# Side-chain replacements in a minibinder against a STAS domain-containing protein

The surface covered by this binder was mostly the hydrophobic face of a helix near the N-terminus of a STAS domain-containing protein from Cytophagales, along with a nearby strand and part of the C-terminal helix. The binder was a helical miniprotein of 63 residues.

Target sequence: MKSFTDIIRRQFNLLLSVFTFGESENENNEEITISNNCSGNMDTVGDVQYLYLTIQGVLDPDEFEKIMEWGLEKISKGNINIIINSSDLRAMPGQSIKYMEEEWLPNALKENIKLIVFIRPKDLFGYISLESISKRYPIINYKFVPSLLDAQLEILKAN

Starting binder: DFLRRDFPSELRVLRDQVVKFVRRKGMSDEELDEILEEVIRILRLPPEEAEERIRRLRERLHA

A model of the two together, with the target as the first chain:
């Protein structure tokens, strides 16, 4: 049985989609595909632009670093909101965790990133990996949400 | 009112997005007020009725 809160939040999300959908611009829809497991694009909800990164499966460290470096390039061009779709992430290798902790997050902080929204992994090991990384830099606000619509809501709430 | 008590951030975000939409479409202040009233009304409806009203609102606004 869905809770009253879940029912009302669904209605908020459906209504929000009425007023935010259709504002995506083709010239702002930069994209990249590194592999089936690592890809990214720029997107928009309402009048707020965000970076959308997808990581899934068992990550290849080289593919992961490539998609995350692409993300840093987009971040360096302005104050960018970030959604990482990790819903199908199964495992992060230790090399990728180390890269996030020692290289990616410090550089994201230099670019004044204050919020990272994850669409949370369904798999326990995927979730534990991301949660451990998030605890290393607690000055950044991390949100783990169940869906893209919830992630877009968090982006809008922050802006 | 449970919306203002329990969902203040969500209500603020939704209102702000309605305002921005209305401005982009060049709609009047009266149309803005009507849409805001409809949105609040929908949030108080049972789910099946709310979803039907949302569908009709989407068709109206994106026709």
């Amino acid at each position: 049985m869905k809770s009253f809160t879940d029912i009302i939040r669904r209605q908020f999300n459906l209504l929000l989609s009425v007023f935010t959908f259709g504002e995506s611009e083709n010239e702002n829809n930069e994209e990249i595909t590194i592999s089936n497991n690592c890809s990214g694009n720029m997107d928009t909800v309402g009048d707020v632009q965000y970076l959308y990164l997808t990581i899934q499966g068992v990550l290849d460290p080289d593919e992961f670093e490539k998609i995350m470096e692409w993300g840093l390039e987009k971040i360096s061009k302005g104050n960018i909101n970030i959604i990482i779709n990790s819903s199908d992430l199964r495992a992060m290798p230790g090399q990728s965790i180390k890269y996030m902790e020692e290289e990616w997050l410090p550089n994201a902080l230099k670019e004044n990133i204050k919020l990272i929204v994850f669409i949370r992994p369904k798999d326990l090991f995927g979730y534990i990996s991301l949660e451990s990384i998030s605890k290393r830099y607690p000055i950044i606000n991390y949100k783990f949400v169940p869906s893209l619509l919830d992630a877009q809501l968090e982006i809008l709430k922050a802006n | 009112d449970f919306l203002r008590r329990d969902f203040p951030s969500e209500l603020r975000v939704l209102r702000d997005q309605v305002v921005k939409f209305v401005r982009r479409k060049g709609m009047s202040d009266e149309e803005l007020d009507e849409i805001l009233e409809e949105v609040i009304r929908i949030l108080r409806l049972p789910p099946e009725e709310a979803e039907e009203r949302i569908r009709r609102l989407r068709e109206r606004l994106h026709a």

All structures and effects described here were predicted by computation, and none was measured in an experiment. Each candidate was built on, and compared with, the best design up to that point, called the working design.

## p.Glu10Leu and p.Leu43Met

Binder Glu10 formed a salt bridge with target Arg9 and touched target Phe12, while binder Leu43 lay against target Gln11, Phe12 and Leu15. Together, the replacements were a predicted loss for binding. No reliable pose emerged. Leucine cannot form the salt bridge and methionine is more flexible than leucine, so either could have been responsible.

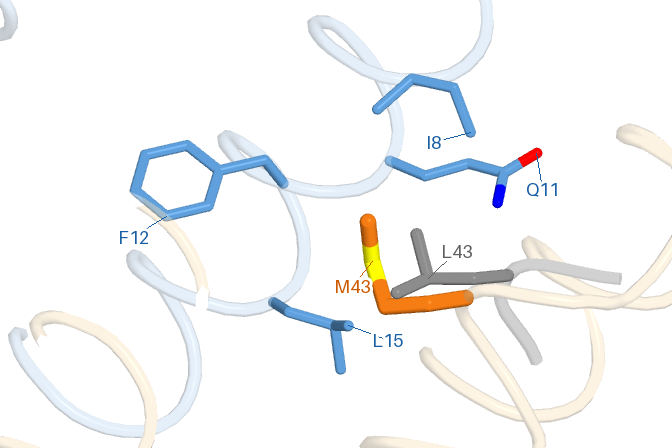
Position 43 in p.Leu43Met, with the old side chain gray, the new one orange, and target Ile8, Gln11, Phe12 and Leu15 blue. In every panel, a dashed line is a polar contact in that particular model; the text counts only contacts that most of the models share.

## p.Ser9Trp and p.Lys20His

Binder Ser9 touched target Lys157, and binder Lys20 paired with target Asp47. With these replacements, predicted affinity held about steady. Trp9 reached target Leu153 as well as Lys157, whereas His20 made no lasting contact. A gain and a loss may have cancelled, and neither replacement was kept.

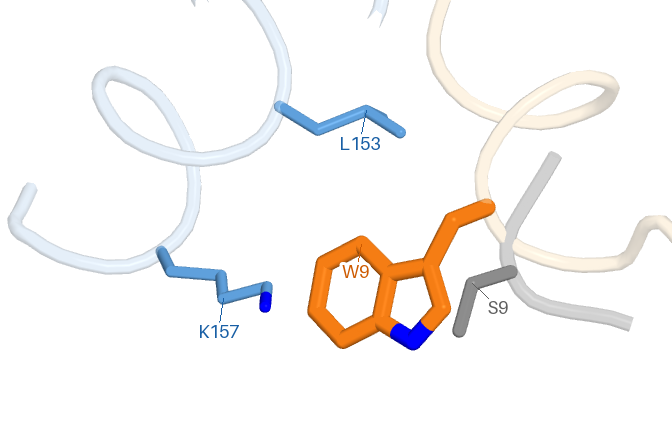
The p.Ser9Trp site with target Leu153 and Lys157.

## p.Val39Trp

Binder Val39 sat against target Leu15 and Phe19. For modelled binding, tryptophan here was detrimental. The complex could not be placed with confidence, probably because the large ring did not fit a space that suited valine.

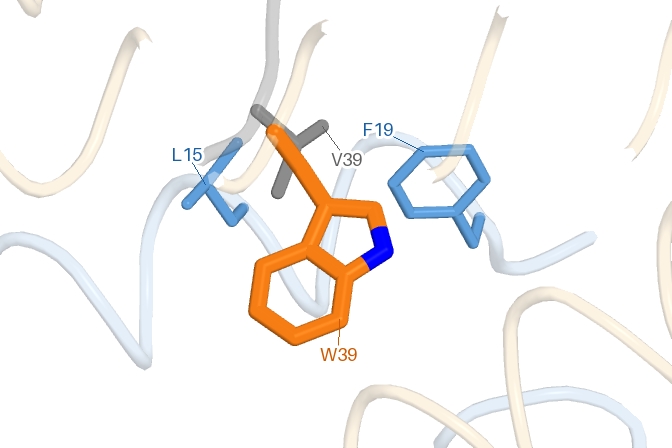
The p.Val39Trp site with target Leu15 and Phe19.

## p.Val22Ala

Binder Val22 had no persistent contact with the target. Shortening it was a predicted gain for binding, and this candidate became the working design.

Ala22 made no contact either, but other residues shifted. Binder Glu10 gained target Leu149, binder Arg12 gained Leu156, and binder Val13 gained Val45. Arg12 and Val13 both left target Lys157, and Val13 also left Leu156. The effect was presumably indirect, perhaps a change in how the helix settled.

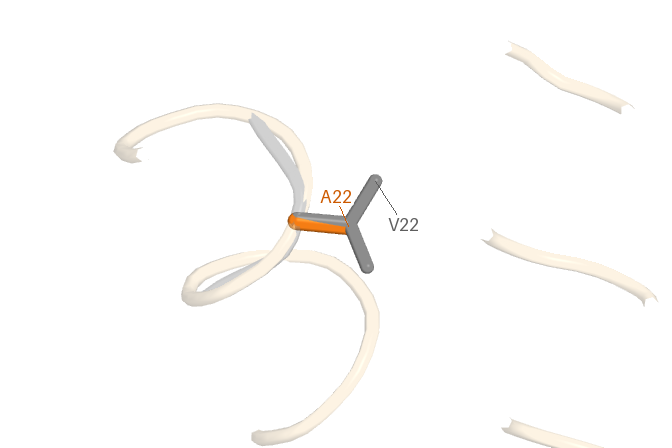
The p.Val22Ala site, with the old binder laid onto the new pose and no target residue near enough to draw.

## p.Glu51Asp and p.Arg58Lys

Binder Glu51 formed a salt bridge with target Arg10 and touched Leu14. Binder Arg58 hydrogen-bonded to target Ser17 and rested on Val18. When both were replaced, predicted affinity fell. Asp51 kept the salt bridge but lost Leu14, and Lys58 kept Val18 but lost the hydrogen bond. Both charges were conserved, so reach or hydrogen-bond geometry may have mattered.

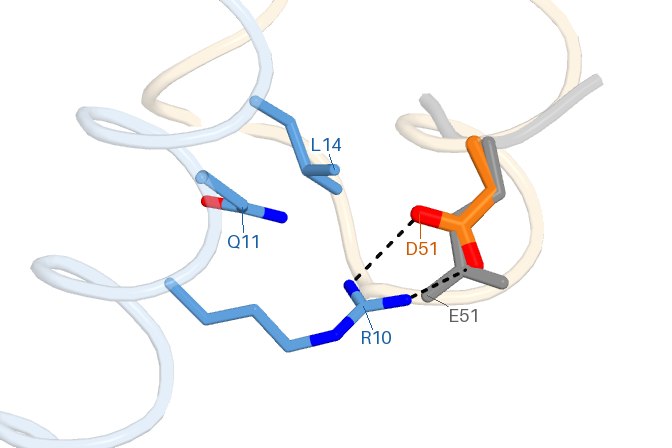
The p.Glu51Asp site with target Arg10, Gln11 and Leu14.

## p.Phe2Leu

Binder Phe2 covered target Phe4 and Ile8. Leucine was predicted to be detrimental to binding. It held neither contact, and neighboring binder Leu3 lost target Phe12. Despite some new contacts elsewhere, the aromatic ring seemed necessary to hold down this end of the binder.

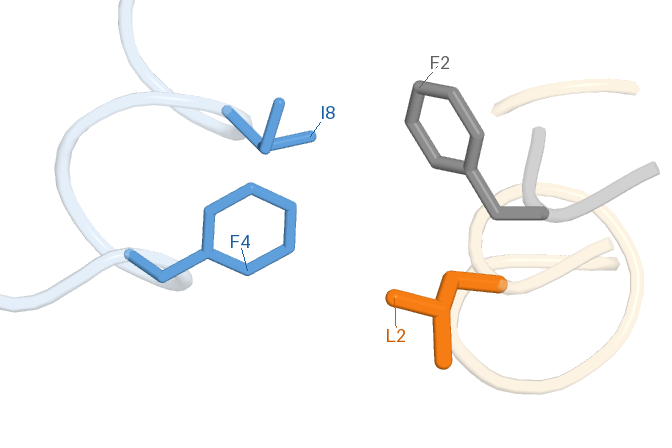
The p.Phe2Leu site with target Phe4 and Ile8.

## p.Val13Ile and p.Leu14Ile

Binder Val13 touched target Leu16, Val45, Leu149 and Gln152, and binder Leu14 touched target Phe12, Leu15 and Leu16. The pair was roughly binding-neutral in the prediction and was not kept. Ile13 gave up Leu16 but reached Leu153 and Leu156, while Ile14 retained the same partners. Both sites apparently tolerated a similar branched hydrophobic residue.

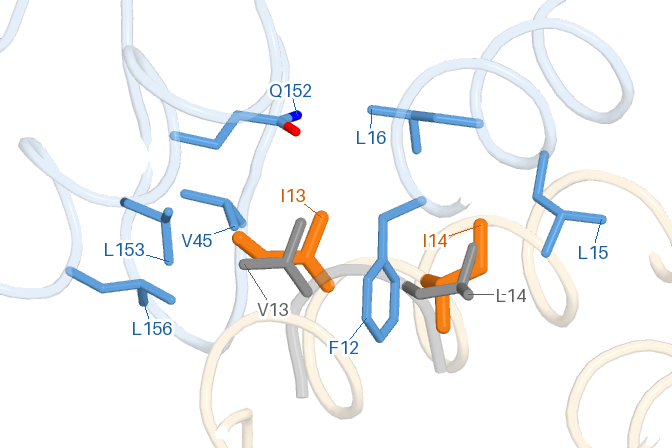
The p.Val13Ile and p.Leu14Ile sites with target Phe12, Leu15, Leu16, Val45, Gln152, Leu153 and Leu156.

## p.Phe2Met and p.Leu43Tyr

Binder Phe2 lay on target Phe4 and Ile8, and binder Leu43 on target Gln11, Phe12 and Leu15. With both replaced, expected affinity fell sharply, and no dependable pose was found. Removing the ring at position 2 had already been unfavorable, and tyrosine may also have forced a hydroxyl into a largely nonpolar site.

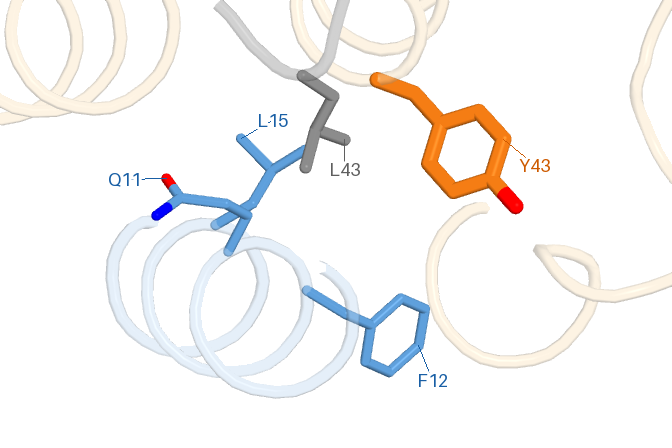
The p.Leu43Tyr site with target Gln11, Phe12 and Leu15.

## p.Glu10Asp and p.Ile54Phe

Binder Glu10 paired with target Arg9 and touched target Phe12, Leu149 and Leu153. Binder Ile54 rested on target Leu14 and Leu15. For computed binding, the combination was detrimental, leaving the pose uncertain. Aspartate may have been too short, or phenylalanine too bulky.

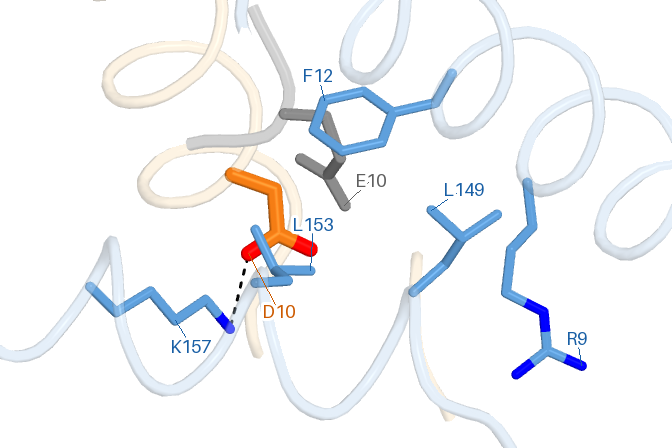
The p.Glu10Asp site with target Arg9, Phe12, Leu149, Leu153 and Lys157.

## p.Arg12Phe and p.Glu51Asp

Binder Arg12 touched target Leu156, while binder Glu51 contacted target Arg10 and Leu14. These replacements were a large predicted gain for binding, and both entered the working design.

The binder's new Phe12 lay against target Gly46 and Leu156, and Asp51 kept only the Arg10 salt bridge. Binder Gln17 gained a hydrogen bond to target Thr20. Binder Lys20 gained one to the Gly46 backbone, while losing its links to target Asp43 and the Thr44 backbone. A flat ring plausibly suited this nonpolar patch better than arginine. Asp51 had also appeared in a losing candidate, which hinted that the ring mattered more, but neither replacement was tested alone.

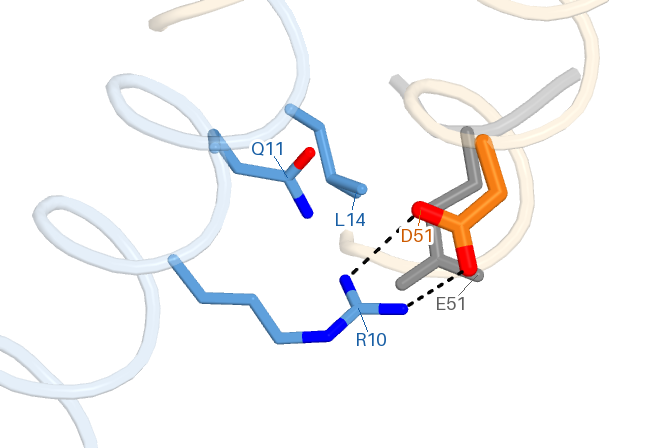
The p.Glu51Asp site beside target Arg10, Gln11 and Leu14.

## p.Ile54Glu

Binder Ile54 sat on target Leu14 and Leu15. With glutamate in its place, predicted affinity dropped steeply and no trustworthy pose remained. Burying a charge against these leucines was the likely cost.

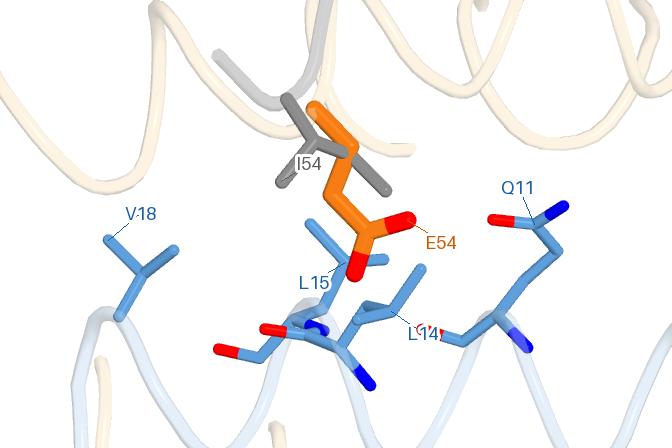
The p.Ile54Glu variant laid onto the earlier design's pose, with target Gln11, Leu14, Leu15 and Val18.

## p.Leu14Ile and p.Leu61Phe

Binder Leu14 contacted target Phe12, Leu15 and Leu16, and binder Leu61 contacted target Phe19. For modelled binding, the pair was beneficial, and both were carried forward. The new residues had the same partners as the old, so the contacts did not explain the gain. Aromatic packing of Phe61 against Phe19 was one possibility, though its effect was not isolated.

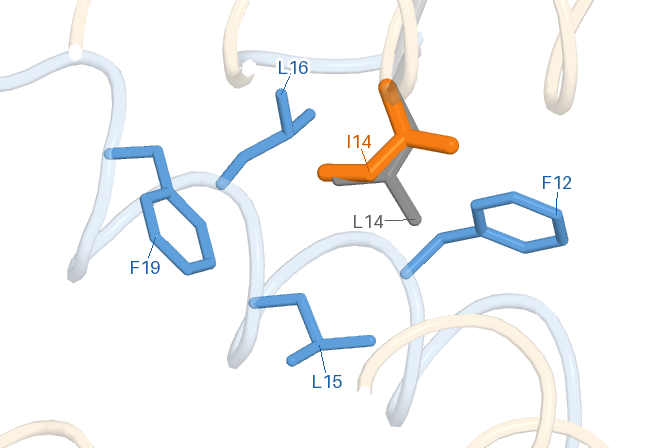
The p.Leu14Ile site with target Phe12, Leu15, Leu16 and Phe19.

## p.Ile42Phe and p.Leu43Phe

Binder Ile42 touched target Leu15, and binder Leu43 touched target Gln11, Phe12 and Leu15. The double replacement was predicted to be about binding-neutral and was set aside. Phe42 added target Gln11 and Phe43 added target Ile8, but binder Leu11, Ala50 and Leu57 lost contacts as others formed. The rings seemed to redistribute the packing without improving it.

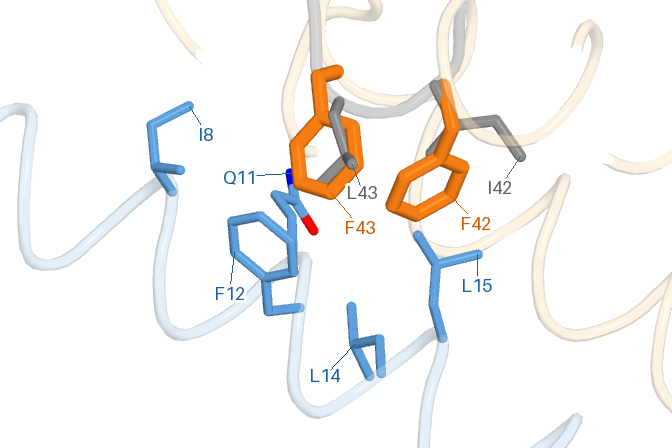
The p.Ile42Phe and p.Leu43Phe sites with target Ile8, Gln11, Phe12, Leu14 and Leu15.

## p.Phe7Val

Binder Phe7, in a loop, lay against target Thr5, Ile8 and Phe12. With valine there, computed affinity fell sharply. Val7 made no stable contact, and binder Phe2 also lost target Phe4 and Ile8. The ring at position 7 probably anchored the binder's whole N-terminal segment.

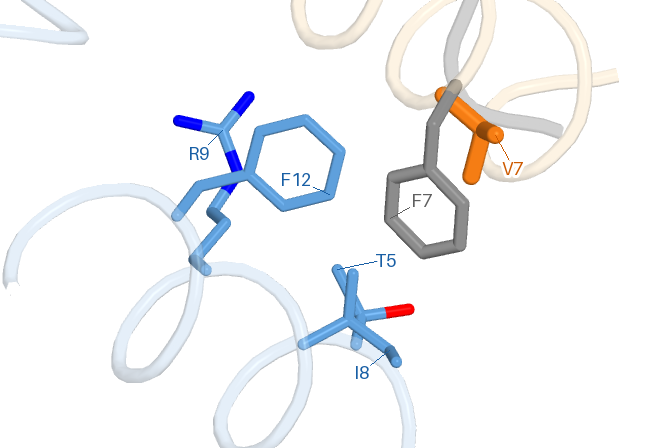
The p.Phe7Val site with target Thr5, Ile8, Arg9 and Phe12.

## p.Lys20Arg and p.Ile54Leu

Binder Lys20 hydrogen-bonded to target Thr44 and the Gly46 backbone, while binder Ile54 rested on target Leu14 and Leu15. These replacements were detrimental to predicted binding. Arg20 kept the Gly46 bond but only touched Thr44. Leu54 retained both leucines, although nearby binder Ala50 lost target Gln11. Either the missing hydrogen bond or the altered shape could have accounted for the decline.

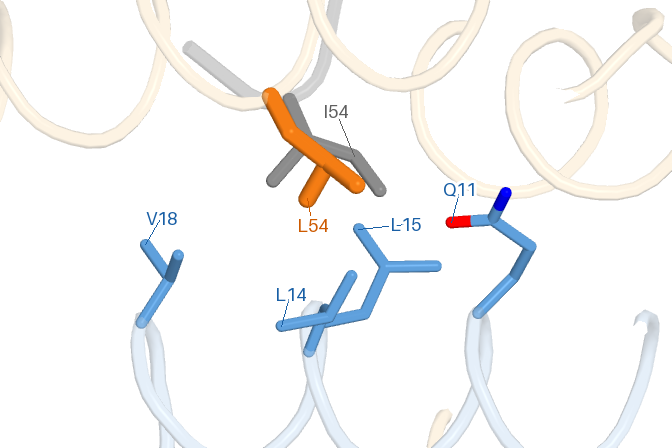
The p.Ile54Leu site with target Gln11, Leu14, Leu15 and Val18.

## p.Phe21Leu and p.Leu57Ala

Binder Phe21 and Leu57 both pressed against target Phe19. Shrinking them was a large predicted loss for binding, with no convincing pose. Together they probably left too little hydrophobic bulk around that ring.

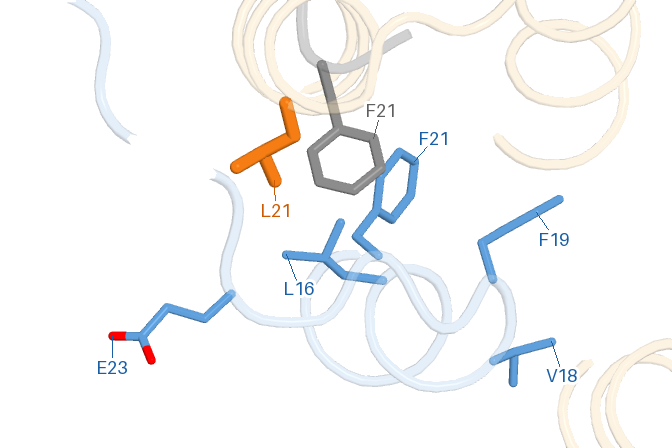
The p.Phe21Leu site with target Leu16, Val18, Phe19, Phe21 and Glu23.

## p.Val13Met and p.Asp51Trp

Binder Val13 nestled among target Leu16, Val45, Leu149, Gln152 and Leu153, and binder Asp51 paired with target Arg10. With both replaced, expected affinity fell steeply, and the binder could not be positioned reliably. Methionine may have crowded the pocket, and tryptophan could not supply the salt bridge, but their effects were not separated.

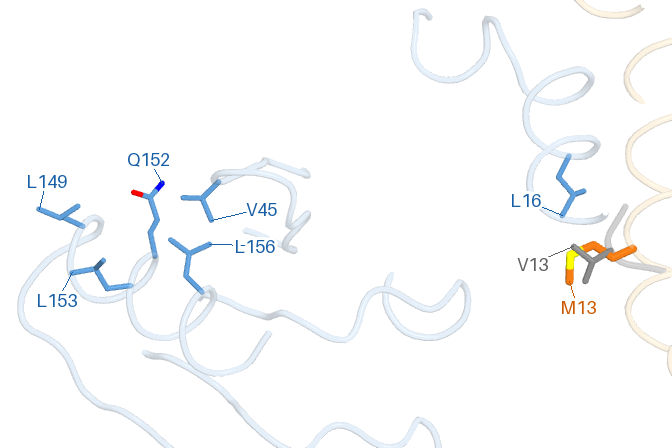
The p.Val13Met site with target Leu16, Val45, Leu149, Gln152, Leu153 and Leu156.

## The final design and what the target favored

The best design carried p.Arg12Phe, p.Leu14Ile, p.Val22Ala, p.Glu51Asp and p.Leu61Phe. It was predicted to bind far better than the starting binder, with a confidently modelled interface.

Final binder: DFLRRDFPSELFVIRDQVVKFARRKGMSDEELDEILEEVIRILRLPPEEADERIRRLRERFHA

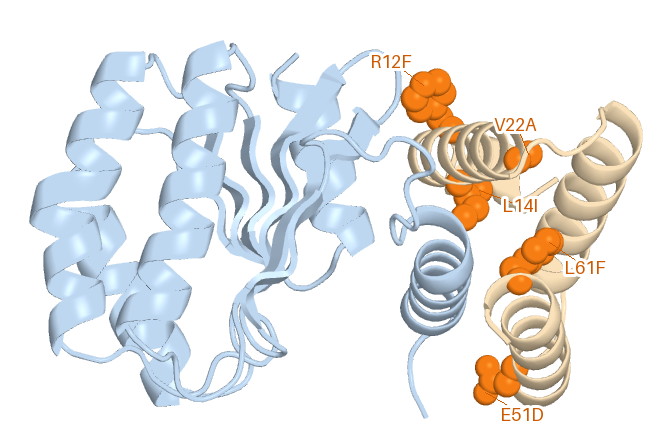
The whole final complex, with the target pale blue, the binder pale orange, and side chains that differ from the start as orange spheres.

The predictions favored close hydrophobic cover of the target's N-terminal helix. Binder positions 2 and 7 did best with aromatic rings around target Ile8. Branched aliphatic residues at binder positions 14, 39, 43 and 54 covered target Leu15, while binder Phe21, Leu57 and Phe61 surrounded target Phe19. Toward the target's strand and C-terminal helix, the best design had a ring at binder position 12 and a compact branched residue at 13. Away from the interface, alanine was preferred to valine at binder position 22.

At the rim, the predictions favored keeping acids at binder positions 10 and 51, facing target Arg9 and Arg10, and hydrogen-bond donors at binder Lys20 and Arg58, although these were only varied in pairs. The clearest things to avoid were smaller aliphatic residues at binder positions 2 and 7, tryptophan at 39, a charge at 54, and thinner packing around target Phe19.